# Study Guide: A Minibinder for a Bacterial Response Regulator

The target is a response regulator from Gammaproteobacteria, a class of signalling protein switched by phosphorylation; the chain shown may be one domain of it.

Target sequence: MPRVLTIEDDAVTGQEIVAELNSHGLDVDWADNGREGLAKAIAGGYDLITLDRMLPEVDGLTIVTTLRNLKIATPILMISALSDVDERVRGLRAGGDDYLTKPFASDEMAARVEVLLRRKQCAHDADSPAGGRPGAGPHHP

The site combines helical residues (Leu38, Ala39, Ile42, Ala43, Thr62, Thr65, Thr66, Arg68, Asn69, Leu70) with loop residues Gly44, Lys71 and Ile72. It is largely nonpolar, with exposed backbone and one prominent positive charge, Lys71.

The binder is an 82-residue helical minibinder, the first parent.

Starting binder sequence: SFEARFRRIKRRLYRDVAEAGLAREAIEETAQRFLDVYKVLEPEFMRIFEEVAAEMKRELPEVAEAVGREFRRRLREVRARQ

A model of the two together, with the target as the first chain:
């Protein structure tokens, strides 16, 4: 059963995310603050993270950049009220794998989660500490 | 667990600095990465950091000293602004 970490401080939004993903057969662990969320993400064991960008005390962007700087590649769906193009690009460039703006439809959120979980399953060898992506590109003679 | 996985990640990052030949930028980036985690996490992160640094001092003494010094310097700067 795929495990999802949801980092969301708003109780209503968090409950909606948990309920929707549970209904799709996902095991959701919910962290209601950025500190707990980052610690759980570092501890590992999750196949995907849903991450609210606007958390009290900690910008979700900081969590993304910190995880990627620690070479943790767990797929991240960013969820945020910050909807303009610059903010979406900033989230993706920081290392988020997808970006969903609030307000969102629950079925759209679930679909984006499923897409990212499928990519993780297909790319698990690329996450290997010894492997990384193959460097089989052409050589320059 | 958090501690076990974090120790593995931290050891890998120390080795990355060694592979970069102790380039100043690699030292500074690694120290900043650890400072970013410290800012969010509890002070027990510092204990884990020091324990791994002591282990790496035996294996990669120059790397461990350089990264540790830079981390402590940046931490002092953060505390002085508080």
């Amino acid at each position: 059963m795929p495990r999802v970490l949801t980092i969301e401080d708003d109780a209503v939004t968090g409950q909606e995310i948990v309920a929707e993903l549970n209904s799709h057969g996902l095991d959701v662990d919910w962290a209601d603050n950025g500190r707990e969320g980052l610690a759980k993400a570092i501890a590992g064991g999750y196949d995907l993270i849903t991450l609210d960008r606007m958390l009290p005390e900690v910008d979700g962007l900081t969590i993304v950049t910190t995880l990627r700087n620690l070479k943790i590649a767990t797929p991240i769906l960013m969820i945020s009220a910050l909807s303009d193009v610059d903010e979406r690009v900033r989230g993706l460039r920081a290392g988020g794998d997808d970006y969903l703006t609030k307000p969102f439809a629950s079925d759209e959120m679930a679909a984006r989660v499923e897409v990212l979980l499928r990519r993780k399953q297909c790319a698990h060898d690329a996450d290997s500490p010894a492997g990384g992506r193959p460097g089989a590109g052409p050589h320059h003679p | 667990s958090f501690e076990a996985r974090f120790r593995r990640i931290k050891r890998r990052l120390y080795r990355d600095v060694a592979e970069a030949g102790l380039a100043r930028e690699a030292i500074e980036e690694t120290a900043q990465r650890f400072l970013d985690v410290y800012k969010v996490l509890e002070p027990e992160f510092m204990r884990i950091f020091e324990e791994v640094a002591a282990e790496m001092k035996r294996e990669l003494p120059e790397v461990a000293e350089a990264v540790g010094r830079e981390f402590r310097r940046r931490l002092r700067e953060v505390r002085a602004r508080q």

In its modelled complex, binder helix 1 sets Phe2, Phe6 and Ile9 against the nonpolar patch, while Arg12, Leu13 and Asp16 meet target Lys71. Helix 2 adds Arg33, Val37, Val40 and Leu41. Structures and outcomes alike are a prediction model's reading of the interface, not laboratory results.

For each candidate, guess before reading on: does it beat the parent?

## 1. Positions 5 and 33

What happens with tryptophan in place of Arg5 and leucine in place of Arg33, on helices 1 and 2 of the binder?

Prediction: the candidate comes out behind, and the parent stays. Arg5 only grazes the target around Ile42 and Ala43, but Arg33 hydrogen-bonds to the backbone of target Asn69 and rests against that residue. The model finds no settled placement for either replacement. Leucine cannot form a side-chain hydrogen bond, which may contribute.

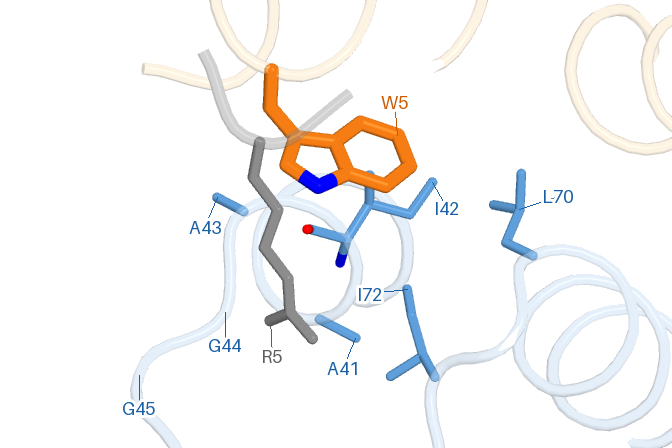
Close-up of tryptophan in place of Arg5, old side chain gray and new one orange, with target residues including Ile42, Ala43 and Ile72 in blue. Only one of the repeated predictions is pictured each time, with dashes for its possible hydrogen bonds; some don't hold up in repeat predictions, and the text doesn't count them.

## 2. Positions 9, 33 and 42

How does the parent respond to valine in place of Ile9, lysine in place of Arg33 and leucine in place of Glu42?

Prediction: computed binding goes down, so the parent is kept. Ile9 fits against target Leu70 and Ile72, Arg33 holds Asn69, and Glu42, in a loop, lightly touches target Arg35. None of the new side chains is placed with confidence. Valine is smaller than isoleucine, so it may fill the nonpolar patch less well.

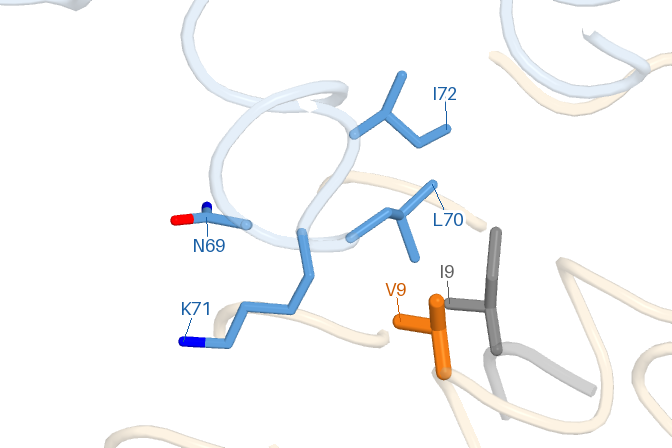
Close-up of valine in place of Ile9, with target residues Asn69, Leu70, Lys71 and Ile72.

## 3. Positions 1, 2 and 34

Do tryptophan in place of Ser1, leucine in place of Phe2 and leucine in place of Phe34 help together?

Prediction: the trio is damaging, and the parent remains. Phe2 lies against target Ala39, Ile42 and Ala43; Ser1 brushes Ala43, and Phe34 has no lasting target contact. The replacements have no reliable modelled position. Losing the aromatic ring at position 2 is one possible cause, though the mutations are not separated.

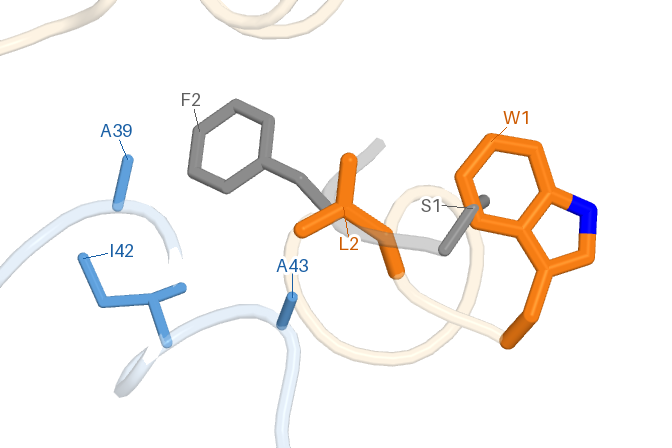
Close-up of leucine in place of Phe2 and tryptophan in place of Ser1, with target residues Ala39, Ile42 and Ala43.

## 4. Positions 34 and 40

What if helix 2 carries tyrosine in place of Phe34 and aspartate in place of Val40?

Prediction: predicted affinity falls, and the mutations are dropped. Val40 sits against target Leu38, whereas Phe34 makes no steady contact. The new pair yields no dependable interface. A charged aspartate is probably a poor match for nonpolar Leu38.

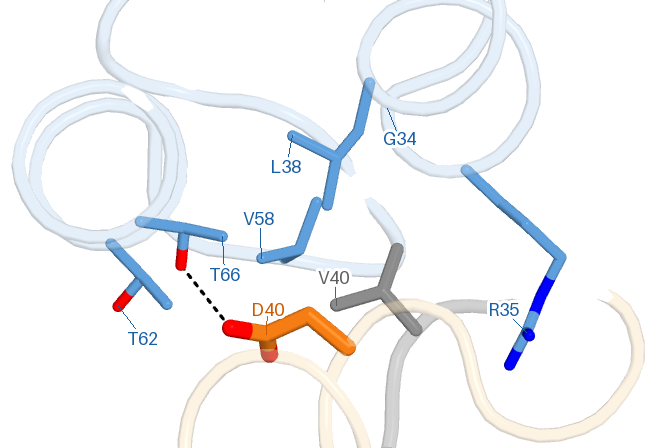
Close-up of aspartate in place of Val40, with target residues including Leu38, Thr62 and Thr66.

## 5. Positions 5 and 33 again

Would leucine in place of Arg5 and tyrosine in place of Arg33 do better?

Prediction: no, this candidate also ranks below the parent, which carries on. The starting contacts are Arg5's light touches near target Ile42 and Arg33's hold on Asn69. Neither replacement gets a trustworthy placement. Both mutations remove a positive charge, but the contacts cannot show whether that matters.

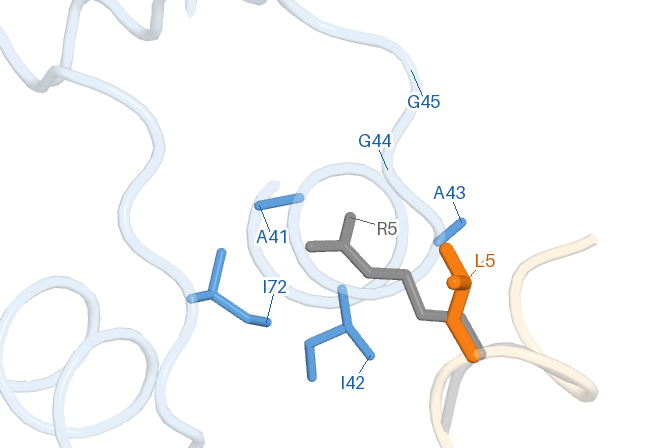
Close-up of leucine in place of Arg5, laid onto the earlier design's pose, with target residues including Ile42, Ala43 and Ile72.

## 6. Positions 33 and 41

Can helix 2 accept asparagine in place of Arg33 and glutamine in place of Leu41?

Prediction: binding is predicted to be reduced, leaving the parent in place. Arg33 contacts target Asn69, and Leu41 lies against target Ala39. The model is unsure where either new side chain goes. Polar glutamine may suit Ala39 less well than leucine does, but asparagine's share is unknown.

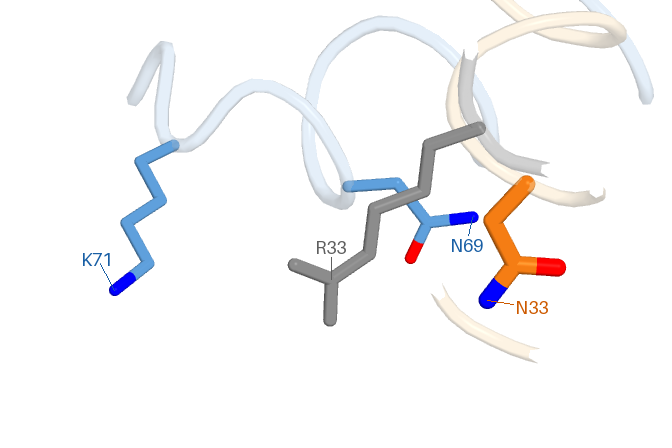
Close-up of asparagine in place of Arg33, laid onto the earlier design's pose, with target residues Asn69 and Lys71.

## 7. Positions 34 and 42

What do lysine in place of Phe34 and glutamine in place of Glu42 do?

Prediction: the candidate falls behind, and neither mutation is kept. Phe34 has no steady target contact, and Glu42 only skims target Arg35. The altered residues cannot be placed confidently. Glutamine lacks the negative charge that complements Arg35, a plausible but unisolated reason.

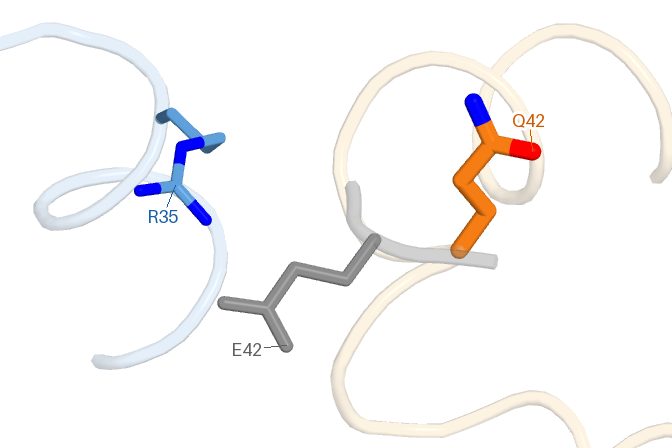
Close-up of glutamine in place of Glu42, laid onto the earlier design's pose, with target residue Arg35.

## 8. Positions 12 and 13

How about tyrosine in place of Arg12 and valine in place of Leu13, neighbours on helix 1?

Prediction: the change is damaging, and the parent survives. Arg12 hydrogen-bonds to the backbone of target Leu70 and lies along Lys71, which Leu13 also touches. After the swap, no firm contacts can be read. Valine's smaller side chain may cover Lys71 less fully.

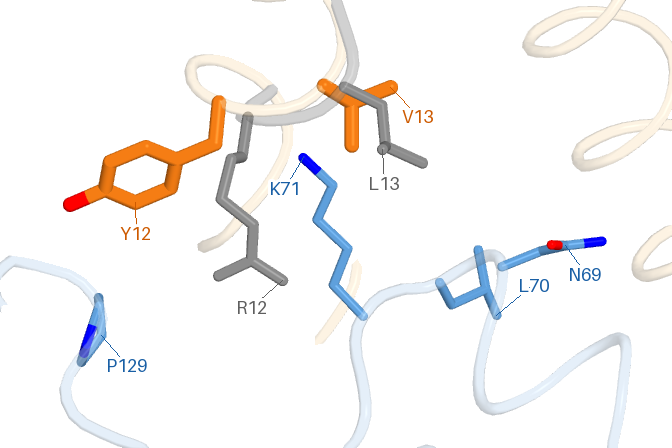
Close-up of tyrosine in place of Arg12 and valine in place of Leu13, laid onto the earlier design's pose, with target residues Asn69, Leu70, Lys71 and Pro129.

## 9. Positions 5 and 33, both asparagine

What if asparagine stands in place of both Arg5 and Arg33?

Prediction: the pair comes out ahead and becomes the new parent. Asn5 replaces Arg5's glancing touches with a hydrogen bond to the backbone of target Ile42 and contact with Ala43. Asn33 keeps the bond to Asn69's backbone and adds one to its side chain. Leu13 gains Leu70, while Asp16 loses its salt bridge with Lys71. Asparagine's compact polar group probably suits these spots, though the two shares are unseparated.

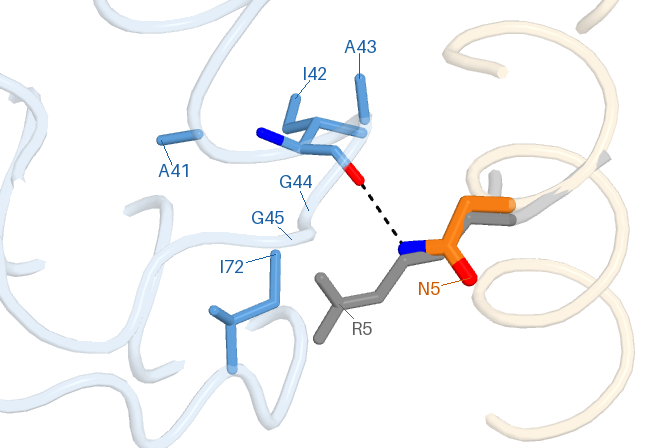
Close-up of asparagine in place of Arg5, with target residues including Ile42, Ala43 and Gly44.

## 10. Positions 6 and 33

Now try leucine in place of Phe6 and arginine in place of Asn33. Is the new parent improved?

Prediction: no, predicted affinity drops, and the parent stands. Phe6 packs against target Ile42, and Asn33 bonds with target Asn69. Neither new residue has a settled position. Leucine lacks phenylalanine's aromatic ring, which may weaken the fit to Ile42, but arginine's effect cannot be told apart.

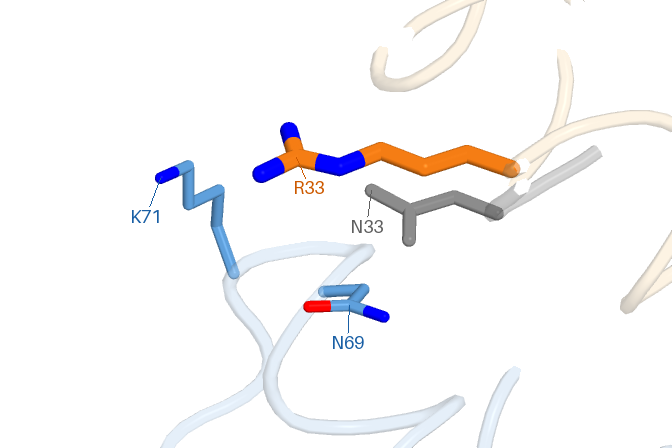
Close-up of arginine in place of Asn33, with target residues Asn69 and Lys71.

## 11. Positions 5 and 42

Are valine in place of Asn5 and alanine in place of Glu42 tolerated?

Prediction: they are not, and both are discarded. In this parent, Asn5 bonds to the backbone of target Ile42, and Glu42 forms a salt bridge with target Arg35. The replacements leave no clear interface to read. Neither valine nor alanine has a polar side chain to restore those interactions, a likely reason for the loss.

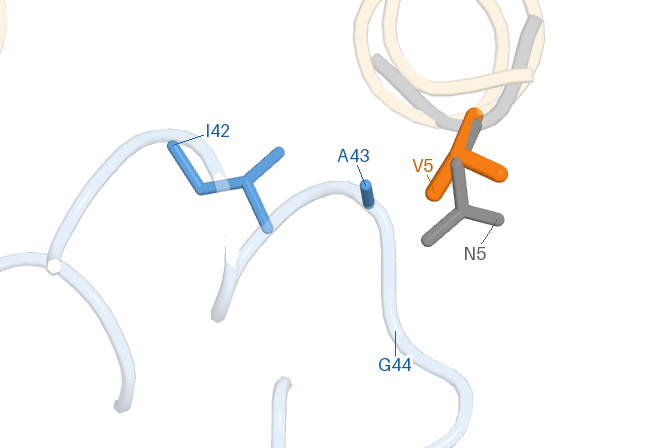
Close-up of valine in place of Asn5, with target residues Ile42, Ala43 and Gly44.

## 12. Positions 9 and 12

What follows from alanine in place of Ile9 and isoleucine in place of Arg12?

Prediction: computed binding is essentially unchanged, so the parent is retained. Ala9 keeps target Leu70 but loses Ile72; Ile12 keeps Lys71 but loses the hydrogen bond to Leu70's backbone. Asn5, Phe6 and Leu13 each lose a packing contact too. The contacts do not explain why so many losses cost so little.

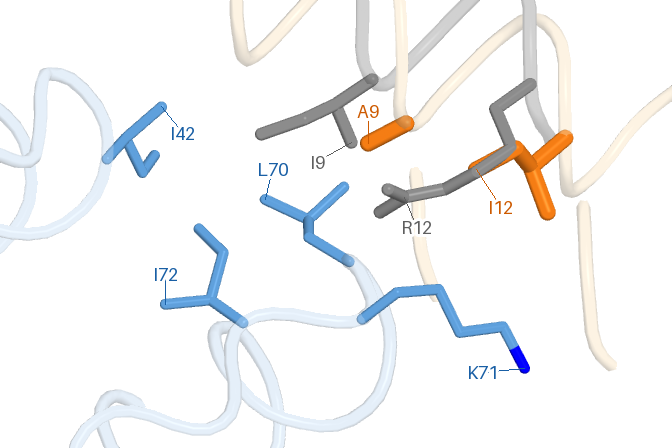
Close-up of alanine in place of Ile9 and isoleucine in place of Arg12, with target residues Ile42, Leu70, Lys71 and Ile72.

## 13. Positions 10 and 16

What do leucine in place of Lys10 and glutamate in place of Asp16 bring to helix 1?

Prediction: the candidate is predicted to be advantageous and takes over as parent. Position 10 has no steady target contact before or after. Asp16 merely grazes target Lys71, while Glu16 forms a salt bridge with it. Glutamate keeps the negative charge on a longer side chain, which may explain the gain. It comes despite Leu13 losing Leu70 and Lys71, and Val40's backbone losing a hydrogen bond to target Arg35.

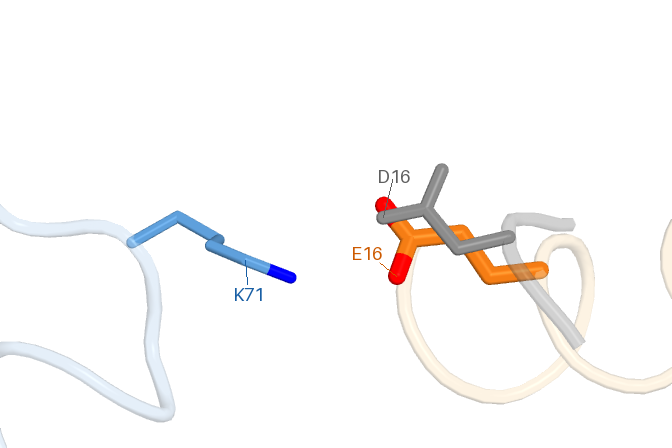
Close-up of glutamate in place of Asp16, with target residue Lys71.

## 14. Positions 2, 9 and 54

Does the parent withstand proline in place of Phe2, leucine in place of Ile9 and isoleucine in place of Ala54?

Prediction: it does not; the candidate lands far behind, and the parent continues. Phe2 covers target Ala39, Ile42 and Ala43, Ile9 covers Leu70 and Ile72, and Ala54 on helix 3 makes no steady contact. The new interface is unresolved. Proline lacks phenylalanine's large aromatic surface, one likely contributor among three mutations.

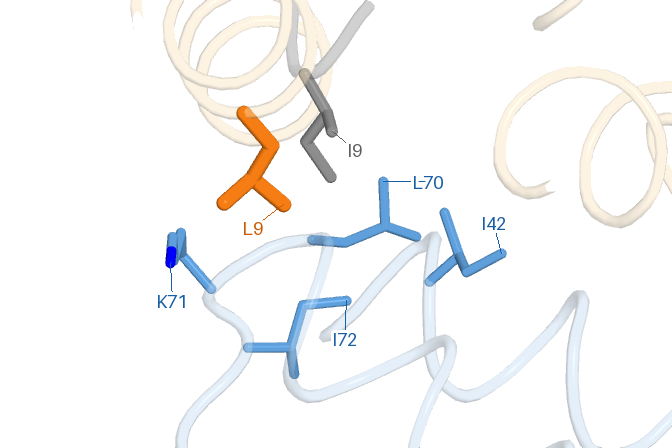
Close-up of leucine in place of Ile9, with target residues Ile42, Leu70, Lys71 and Ile72.

## 15. Positions 33, 36 and 66

What if arginine replaces Asn33, valine replaces Asp36 and arginine replaces Ala66?

Prediction: predicted binding is greatly improved, and all three mutations carry forward. Arg33 bonds to the backbone of target Arg68 and Asn69 and reaches Lys71, despite the like charge there. Asp36 barely meets target Thr66; Val36 packs against Asn69. Position 66 stays clear of the target. Phe6, Leu13 and Val37 gain contacts, while Phe2, Arg12 and Val40 each lose one. Added nonpolar packing may help, but no single mutation can claim the gain.

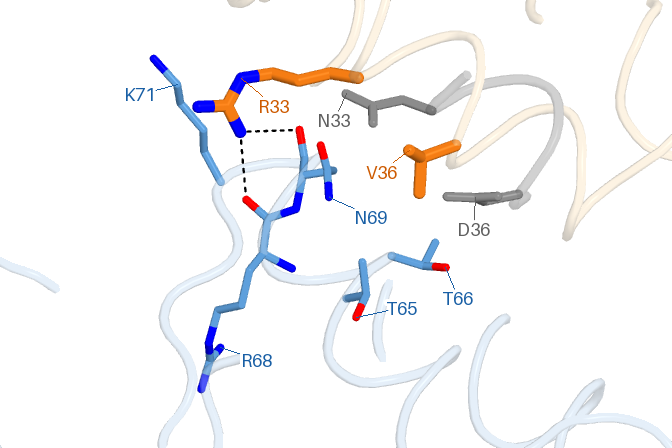
Close-up of arginine in place of Asn33 and valine in place of Asp36, with target residues Thr65, Thr66, Arg68, Asn69 and Lys71.

## 16. Positions 43 and 63

Can glutamate in place of Pro43 and alanine in place of Val63, on helices 3 and 4, matter?

Prediction: they do, for the worse, and the parent is unchanged. None of these residues, old or new, makes a steady target contact, so the interface offers no explanation.

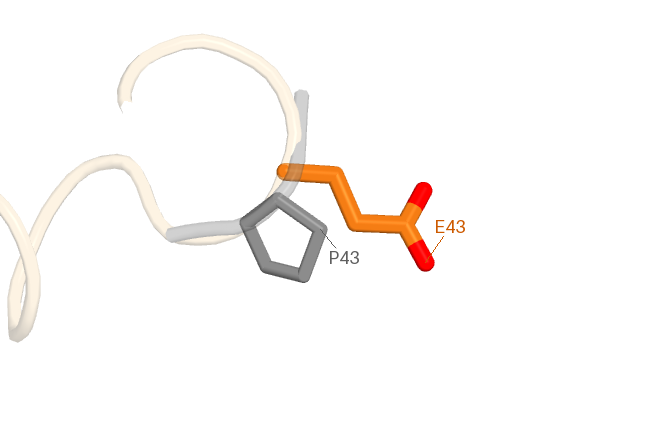
Close-up of glutamate in place of Pro43, with no target residue close enough to be drawn.

## 17. Positions 6 and 33 again

How do valine in place of Phe6 and lysine in place of Arg33 fare?

Prediction: computed binding goes down sharply, and the parent holds. Phe6 packs on target Ile42 and Leu70; Arg33 bonds to the backbone of Arg68 and Asn69. The model cannot place the substitutes reliably. Valine is much smaller than phenylalanine and has no ring, so lost packing is a reasonable suspect.

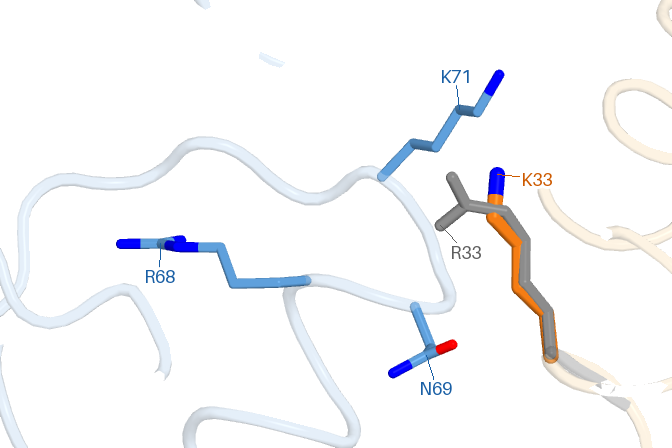
Close-up of lysine in place of Arg33, laid onto the earlier design's pose, with target residues Arg68, Asn69 and Lys71.

## 18. Positions 5 and 10

Would glycine in place of Asn5 and valine in place of Leu10 be accepted?

Prediction: the pair is unfavorable, and the parent is kept. Asn5's hydrogen bond to the backbone of target Ile42 disappears, leaving Gly5 with only slight touches to Ile42 and Ala43. Leu10's faint contact with target Leu70 also goes. Glycine has no side chain to make that bond, which probably contributes.

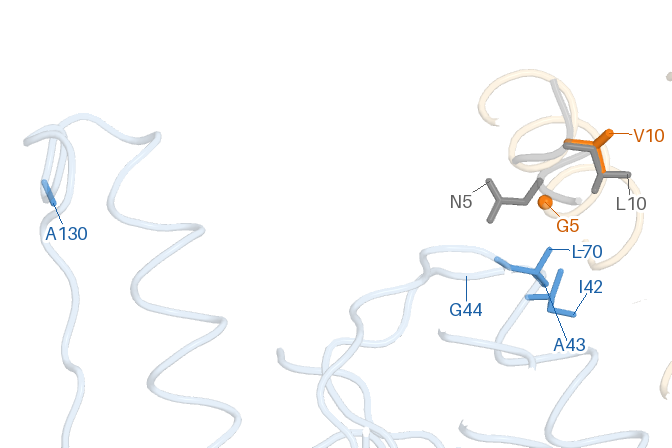
Close-up of glycine in place of Asn5 and valine in place of Leu10, with target residues including Ile42, Ala43 and Leu70.

## 19. Positions 1 and 2

Finally, what do glutamate in place of Ser1 and tyrosine in place of Phe2 do?

Prediction: the candidate comes out behind, so the parent stands. Position 1 brushes target Ala43 either way. Tyr2 keeps Phe2's contacts with Ala39 and Ile42 and even adds Ala43, so the contacts do not account for the decline.

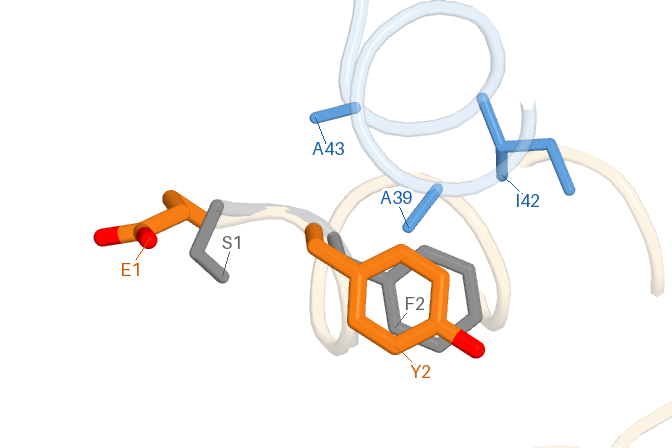
Close-up of tyrosine in place of Phe2 and glutamate in place of Ser1, with target residues Ala39, Ile42 and Ala43.

## The overall best

The best design is the parent formed at candidate 15, predicted to be far ahead of the start. It differs from the start by Asn5, Leu10, Glu16, Val36 and Arg66; position 33 is arginine again.

Final binder sequence: SFEANFRRILRRLYREVAEAGLAREAIEETAQRFLVVYKVLEPEFMRIFEEVAAEMKRELPEVAERVGREFRRRLREVRARQ

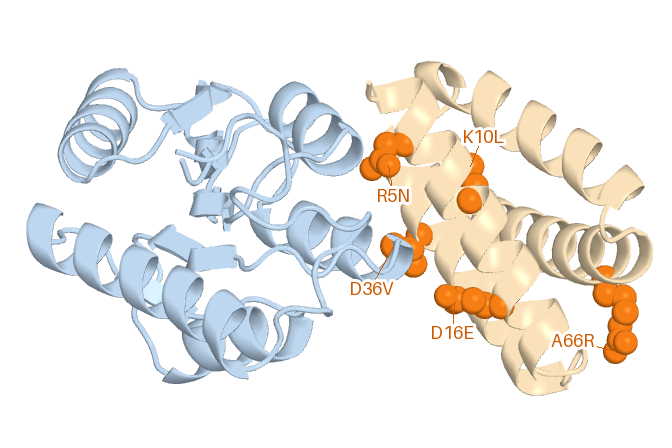
The whole final complex, target pale blue and binder pale orange, with the side chains that differ from the start as orange spheres.

## What this target wants from a binder

The predictions favor a nonpolar face on helix 1: Phe2 and Phe6 over target Ala39, Ile42 and Leu70, and Ile9 over Leu70 and Ile72. Every replacement of either phenylalanine sits in a losing candidate, though always beside other mutations. Position 9 is less clear, since alanine there appears in a tie.

Position 5 favors a small polar side chain: asparagine appears in a winner, while tryptophan, leucine, valine and glycine all appear in losers. Near target Lys71, a negative charge at position 16 looks useful, with glutamate favored over aspartate, and Leu13 adds packing.

On helix 2, position 33 wants a side chain that can hydrogen-bond around target Asn69. Arginine and asparagine each appear in both winning and losing candidates, so neighbours matter; leucine, lysine and tyrosine appear only in losers. Val36, Val37 and Val40 supply nonpolar contact with Asn69, Thr66, Leu70 and Thr62. Leucine at 41 and glutamate at 42 also seem worth keeping.

The predictions advise against shrinking the phenylalanines, putting aspartate at position 40, or removing the charge at 42, though none of these was tested alone. They also warn that residues far from the target, such as Pro43 and Val63, are not automatically free to change.